# Stepwise changes to a minibinder against a DinB superfamily protein

The target, a DinB superfamily protein from Planctomycetaceae (possibly one domain of it): MTTQQQTCSITELAIEQLHQSRNFVLALLETLADDQLHVRVGGGNHALWVMGHLAFADDLFASAFLDEPGSLPEGHHELFAFGTTPSDNPADYPDREELLDRMQTARTRFINWAETLAGDALWEASPESVAPIAKNAITAVHTLAHHDFFHNGQLATIRSSLGMKPVFG

The starting binder, 65 residues long: MLTLEEFLEALKEIEDPEEKLRFTVEYFQKALNYRMEEGGGLTGKDFNYLYEFQSKGIEIVLESR

In silico complex, binder last:
Amino acid sequence: MTTQQQTCSITELAIEQLHQSRNFVLALLETLADDQLHVRVGGGNHALWVMGHLAFADDLFASAFLDEPGSLPEGHHELFAFGTTPSDNPADYPDREELLDRMQTARTRFINWAETLAGDALWEASPESVAPIAKNAITAVHTLAHHDFFHNGQLATIRSSLGMKPVFG
Amino acid sequence: MLTLEEFLEALKEIEDPEEKLRFTVEYFQKALNYRMEEGGGLTGKDFNYLYEFQSKGIEIVLESR
């Protein structure tokens, strides 16, 4: 249930979307056992890859807009960046708890920056590193919420392949 | 609920980019709630459908800037 979208600034509305989209991700992940985190449907992404990839994207955007170095551990990029192929060996990946921590840290860092957006800053051009995928500041915030929802679809499809009923009803 | 085409047409009638964004987010919330209530939950297809509205809405916002 949404409670206050009619009175929110455009910045607040975008941040509410980020929280909502992430809450869906976390709820879906909570339904998967540790030994289900590497399940793939049709050669698609598994949950371990999705977790690291979401952390990667948030860290990339946060680093770009803050003009700071990335904060993810060495090796994260090689496993989770755009264009990487998920490994079928779960032992290649950090465990669930480590990936959840990376996700939370990266998302919090991005939101702390996004909360500063107001006035002309909303429409400032994105830094070069992220401009190809998000043209300006406020649409970058929406892009990361959309990114979560895209991957929520993959997680929901994995759940369906395991015989689980849809959630959020 | 609006089809994607009807949504995009409605969005194009709004001149202010901030109001386009607000309309897009508010419609997304309506579509999300409708799918949750009518479908007994959200499937992968539902998430894909909702993603399409958000991504297409942002494209329209960028075209007006």

The site is mostly helical. Target Ile10, Leu13, Trp123 and Ile138 form a hydrophobic patch at one end, met by binder Pro17, Glu18, Leu21 and Arg22. The middle is more polar, with target Gln17, Gln20, His142 and His146. At the other end, target Phe24, Phe149 and Phe168 surround binder Phe47. The binder engages the site through helices 2 and 3 and the loop between them, where its Leu42 makes a backbone hydrogen bond with target Val167.

All structures and binding changes here come from a computer model's assessment of each variant, not from measurement. Each step modifies the working design, meaning the best one so far.

1. L21T/Q54N is expected to hurt binding badly. Binder Leu21, in helix 2, rests against target Ile138 and His142; the smaller, more polar threonine keeps His142 but trades Ile138 for Ile10. In helix 3, binder Asn54 retains glutamine's contact with target His146 and adds a hydrogen bond. Poorer filling of the hydrophobic patch may outweigh that bond, though the two effects cannot be separated. The starting sequence remains the working design.

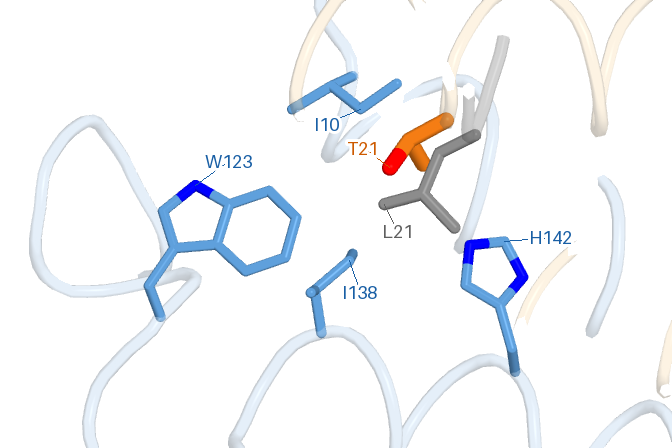
L21T, with the old side chain in gray, the new one in orange, and target Ile10, Trp123, Ile138 and His142 in blue. Each close-up shows one of several predicted models, with close polar atoms joined by dashes; only those that persist from model to model count as bonds in the text.

2. G41V/S55Q is predicted to hurt considerably and is dropped. Binder Gly41 lightly brushes the target loop from Pro166 to Gly169, whereas valine finds no stable contact. Binder Leu42 loses its backbone bond to target Val167, and binder Phe47 loses target Phe24 and Phe168. Binder Gln55 does gain a hydrogen bond to target His146. Possibly the binder loop needs a shape that glycine adopts easily and branched valine resists.

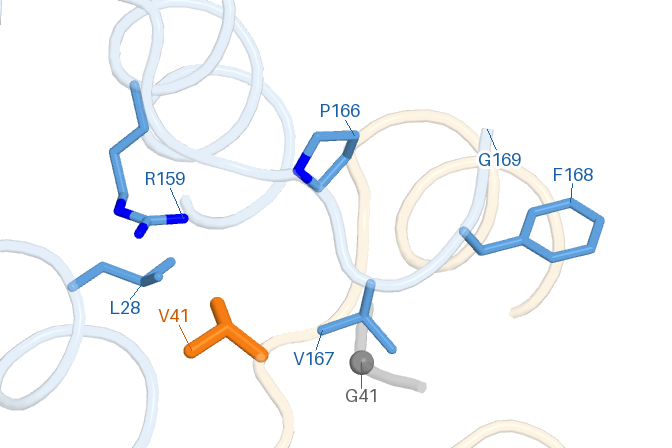
G41V beside target Leu28, Arg159 and Pro166 through Gly169.

3. P17V/G41S is expected to hurt a great deal, so neither substitution stays. Binder Pro17, in helix 2, lies against target Trp123, a common pairing of proline with an aromatic ring, and valine gives this up. Binder Ser41 only grazes the target loop, while binder Leu42 and Phe47 lose target Phe24 and Leu28, respectively. Both ends of the interface change, so either substitution could be responsible.

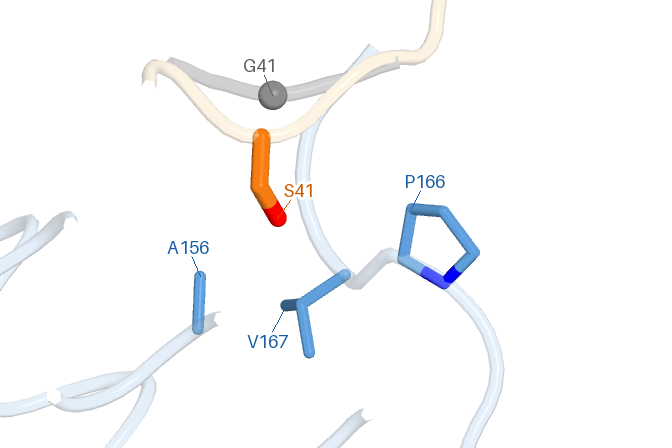
G41S near target Ala156, Pro166 and Val167, with the old binder superimposed on the new pose.

4. Q29R/N33M hurts predicted binding severely and is discarded. In helix 2, binder Gln29 hydrogen-bonds to target Gln20, while the longer, charged arginine forms a salt bridge with target Glu16 instead. Binder position 33 has no lasting target contact as either residue. A salt bridge is not automatically an upgrade, and the neutral amide pairing may suit this spot better.

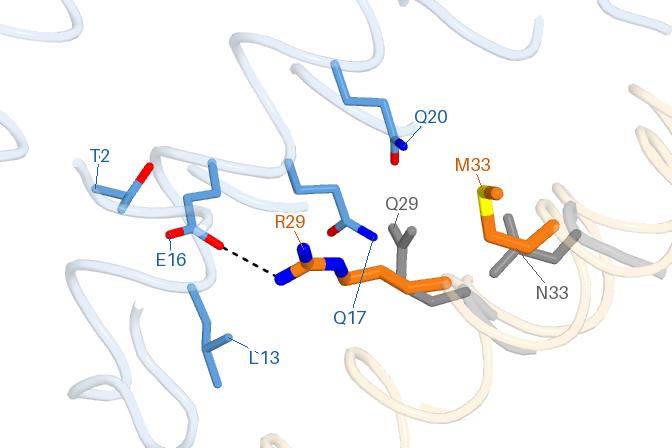
Q29R/N33M with target Leu13, Glu16, Gln17 and Gln20.

5. Q54V/L62S is expected to help, and both substitutions enter the working design. Binder Val54 keeps the contact with target His146. Near the end of helix 3, binder Ser62 still touches target Thr139 but lacks leucine's reach to target Lys135. Binder Phe28 gains target His146 and binder Val61 gains target Thr139, although contacts with target Phe24 and Leu28 are lost. The smaller side chains may let their neighbors settle closer.

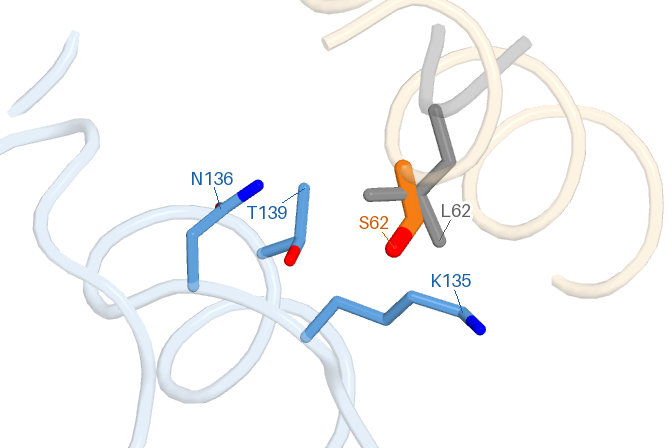
L62S beside target Lys135, Asn136 and Thr139.

6. With N33K/S55K, expected binding is essentially unchanged. Neither binder position, 33 in helix 2 or 55 in helix 3, holds a target contact before or after. In this design the flexible lysines can presumably remain in solvent. The pair is not carried forward.

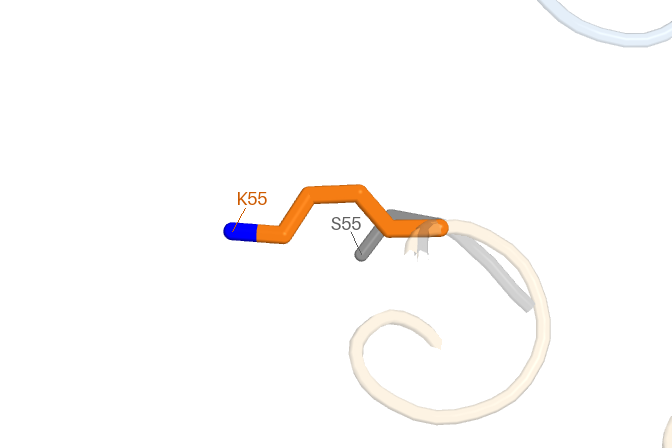
S55K, with no target residue near enough to be drawn.

7. E18D/V54Y is expected to hurt markedly and is set aside. Binder Tyr54 touches target His142 and His146 and hydrogen-bonds to the former. However, binder Asp18, one methylene shorter than glutamate, hardly reaches target Ile10. The binder shifts, taking its Pro17 off target Trp123 and its Leu21 off target Ile138 and His142. A local gain thus comes with a disrupted hydrophobic patch, and this step alone cannot show which substitution drives the movement.

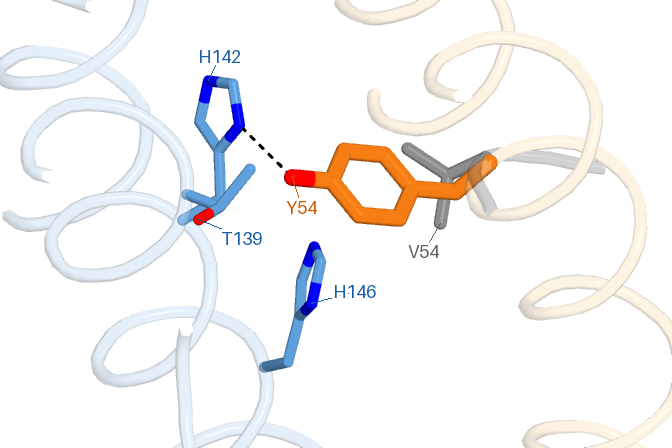
V54Y with target Thr139, His142 and His146, the old binder overlaid on the new pose.

8. F28I/G44N hurts substantially in the prediction, leaving the working design as it is. Binder Phe28, in helix 2, spans target His146 and Phe149, whereas isoleucine only skims target Gln17 and His146. In helix 3, binder Gly44 sits near target Gly153, Ala156 and Thr157; asparagine instead brushes target Phe150. The binder moves and sheds contacts with target Ile10, Trp123 and Ile138 while making some new ones. Both the missing ring and crowding at position 44 are plausible causes.

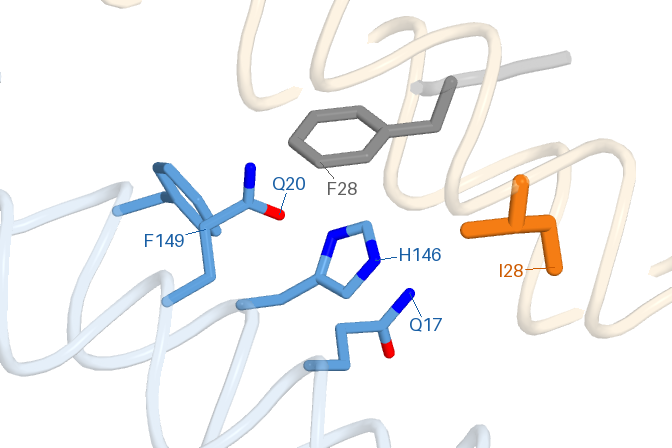
F28I among target Gln17, Gln20, His146 and Phe149.

9. V25Y/V54L is expected to hurt greatly and is not kept. Binder Tyr25, in helix 2, retains target Leu13 and Gln17 and hydrogen-bonds to target Glu16, but loses target His142. Binder Leu54 extends to target Phe149 as well as His146. Meanwhile binder Leu32 and Leu50 lose that phenylalanine, and binder Phe28 loses target His146. Enlarging these two central side chains together may displace their neighbors.

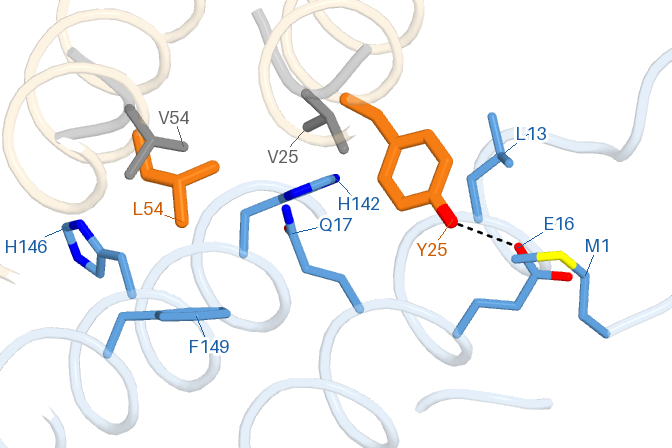
V25Y/V54L with target Leu13, Glu16, Gln17, His142, His146 and Phe149.

10. G41Y/L50F is predicted to hurt sharply and is rejected. Beforehand, binder Gly41 lies beside the target's terminal loop and binder Leu50, in helix 3, rests on target Phe149. The variant cannot be placed reliably on the target, so its contacts are unknown. One or both new rings may be too bulky, but that is conjecture.

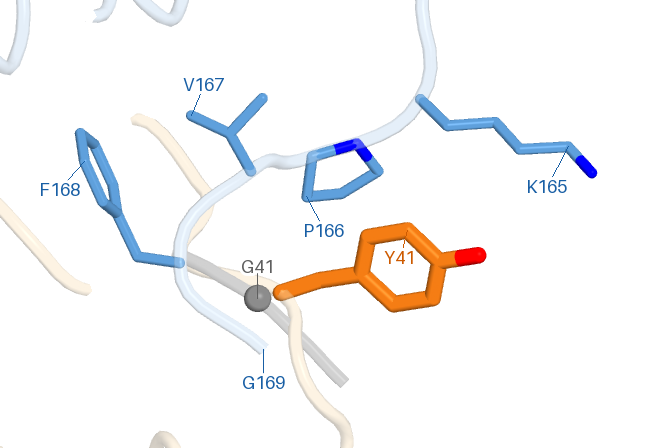
G41Y near target Lys165 through Gly169, with the variant superimposed on the earlier design's pose.

11. E9K/A10E is expected to make little difference. Both substitutions lie in binder helix 1, without stable target contacts before or after, which probably explains why the charge changes are tolerated. Binder Met36 picks up target Phe24 with no evident benefit. The working design still carries only Q54V/L62S.

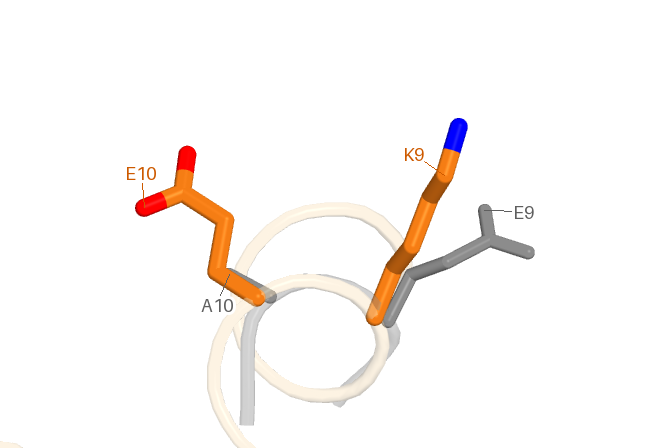
E9K/A10E, with no target residue within drawing range.

12. E26D/F28A is expected to hurt heavily, and both are dropped. Binder position 26 has no firm target contact with either acid. Alanine at binder position 28 removes the ring that meets target His146 and Phe149. Nearby packing rearranges, with gains at target Phe24 and Leu28 but losses at target Phe149 and Phe168. Together with step 8, this suggests that the ring matters, although neither step changes it alone.

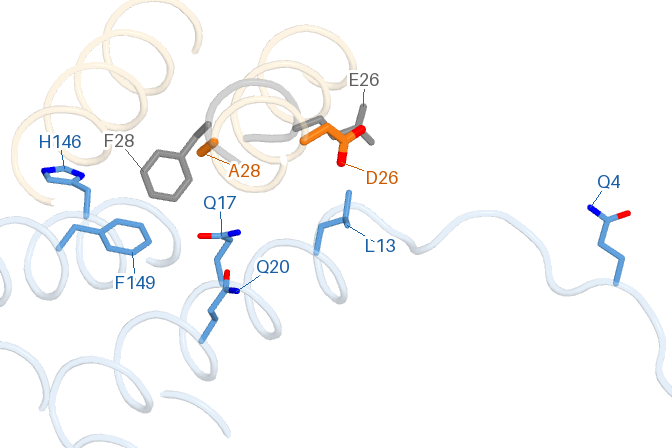
E26D/F28A with target Leu13, Gln17, Gln20, His146 and Phe149.

13. E26D/S62L hurts predicted binding, so the working design stands. Binder Asp26 again stays clear of the target. Restoring binder Leu62 recovers target Lys135, but two gains from step 5 disappear: binder Phe28 against target His146, and binder Val61 against target Thr139. This supports the idea that a small residue at position 62 improves the neighboring fit, though E26D may contribute.

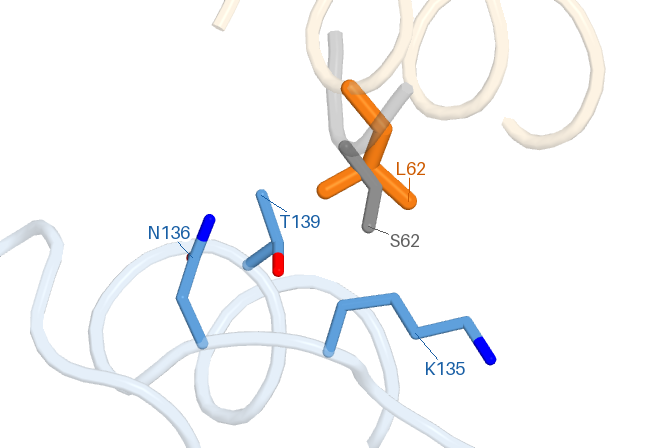
S62L beside target Lys135, Asn136 and Thr139.

14. F53Y/V54Y is expected to help, and the pair joins the working design. Binder position 53 makes no persistent target contact as either residue. Where valine touches only target His146, binder Tyr54 meets target Gln17, His142, Ala145 and His146 and hydrogen-bonds to His142. A ring with a hydroxyl seems well matched to this partly aromatic, partly polar surface. Binder Ser55 now touches target His146 as binder Phe28 leaves it, and binder Phe47 regains target Leu28. The contrast with step 7 casts suspicion on E18D, though F53Y could matter indirectly.

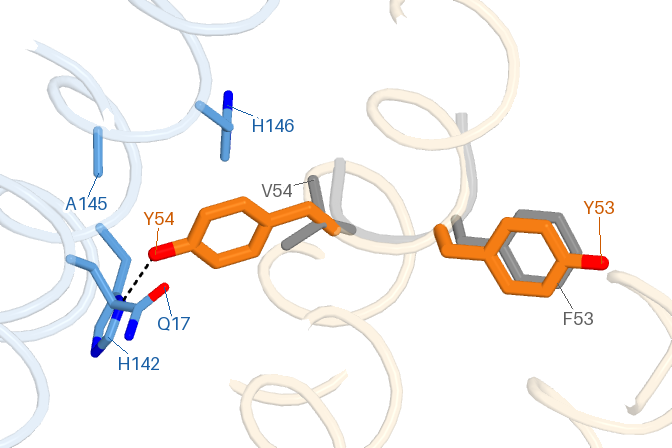
F53Y/V54Y with target Gln17, His142, Ala145 and His146.

15. E18D/S55K is predicted to hurt badly and is not retained. Binder Asp18 again nearly loses target Ile10, and binder Lys55 gives up serine's contact with target His146. As in step 7, the binder shifts, its Pro17 leaving target Trp123 and its Leu21 leaving target Ile138 and His142. The repeated pattern suggests that glutamate's length helps seat this end, since aspartate has the same charge.

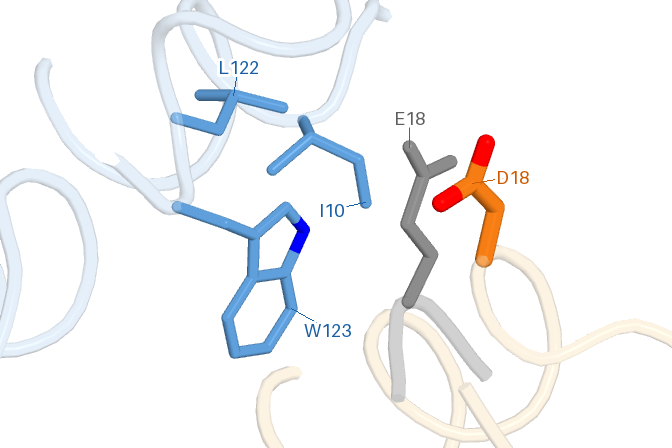
E18D near target Ile10, Leu122 and Trp123.

16. L4F/S55K is expected to hurt severely and is discarded. Binder position 4, in helix 1, has no stable target contact either way. Binder Lys55 again loses target His146, and the binder slides, pulling its Pro17 from target Trp123 and its Leu21 from target His142. Lysine is tolerated in step 6, where position 55 is free of the target, so it may become costly only once Ser55 joins the interface beside binder Tyr54. An indirect effect of L4F remains possible.

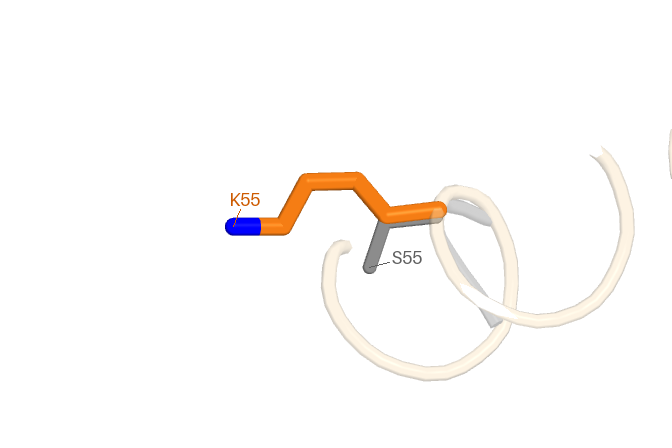
S55K, with the old binder overlaid on the new pose and no target residue close enough to show.

The best design overall comes from step 14 and carries F53Y/Q54Y/L62S relative to the start: MLTLEEFLEALKEIEDPEEKLRFTVEYFQKALNYRMEEGGGLTGKDFNYLYEYYSKGIEIVSESR

Together these substitutions are expected to help binding greatly, and the interface is predicted with confidence.

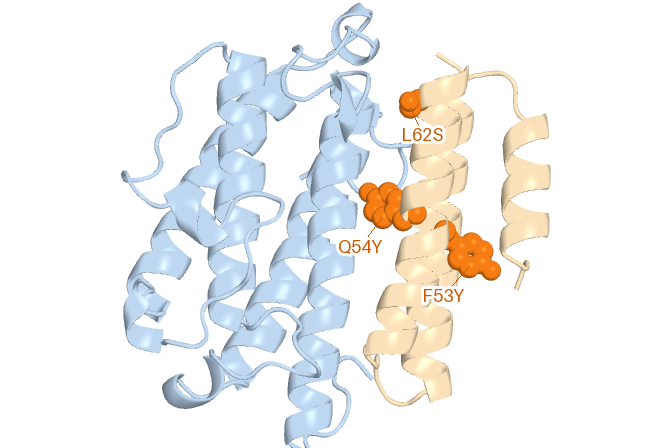
The final complex, with the target in pale blue, the binder in pale orange and the F53Y/Q54Y/L62S side chains as orange spheres.

The predictions favor a binder that covers both hydrophobic ends of the site and complements the histidines between them. At one end, binder Pro17, the full-length Glu18 and the hydrophobic Leu21 cover target Trp123, Ile10 and Ile138. At the other, binder Phe47 sits among the target phenylalanines and binder Leu42 bonds to the backbone of target Val167, though neither is varied here. Between them, the favored binder residues are a compact Val25, an aromatic Phe28, a hydrogen-bonding Gln29 and Tyr54, introduced with Tyr53, against target His142 and His146. Small serines suit binder positions 55 and 62.

The predictions argue against shortening binder Glu18 or Leu21, removing the Pro17 or Phe28 ring, replacing Gly41 or Gly44, enlarging Val25 or Leu50, or placing arginine at 29. They also disfavor lysine at 55 alongside Tyr54. Charge changes at binder positions 9, 10 and 33 appear neutral. Because the substitutions come in pairs, each preference is an inference, firmest where the same pattern recurs with different partners.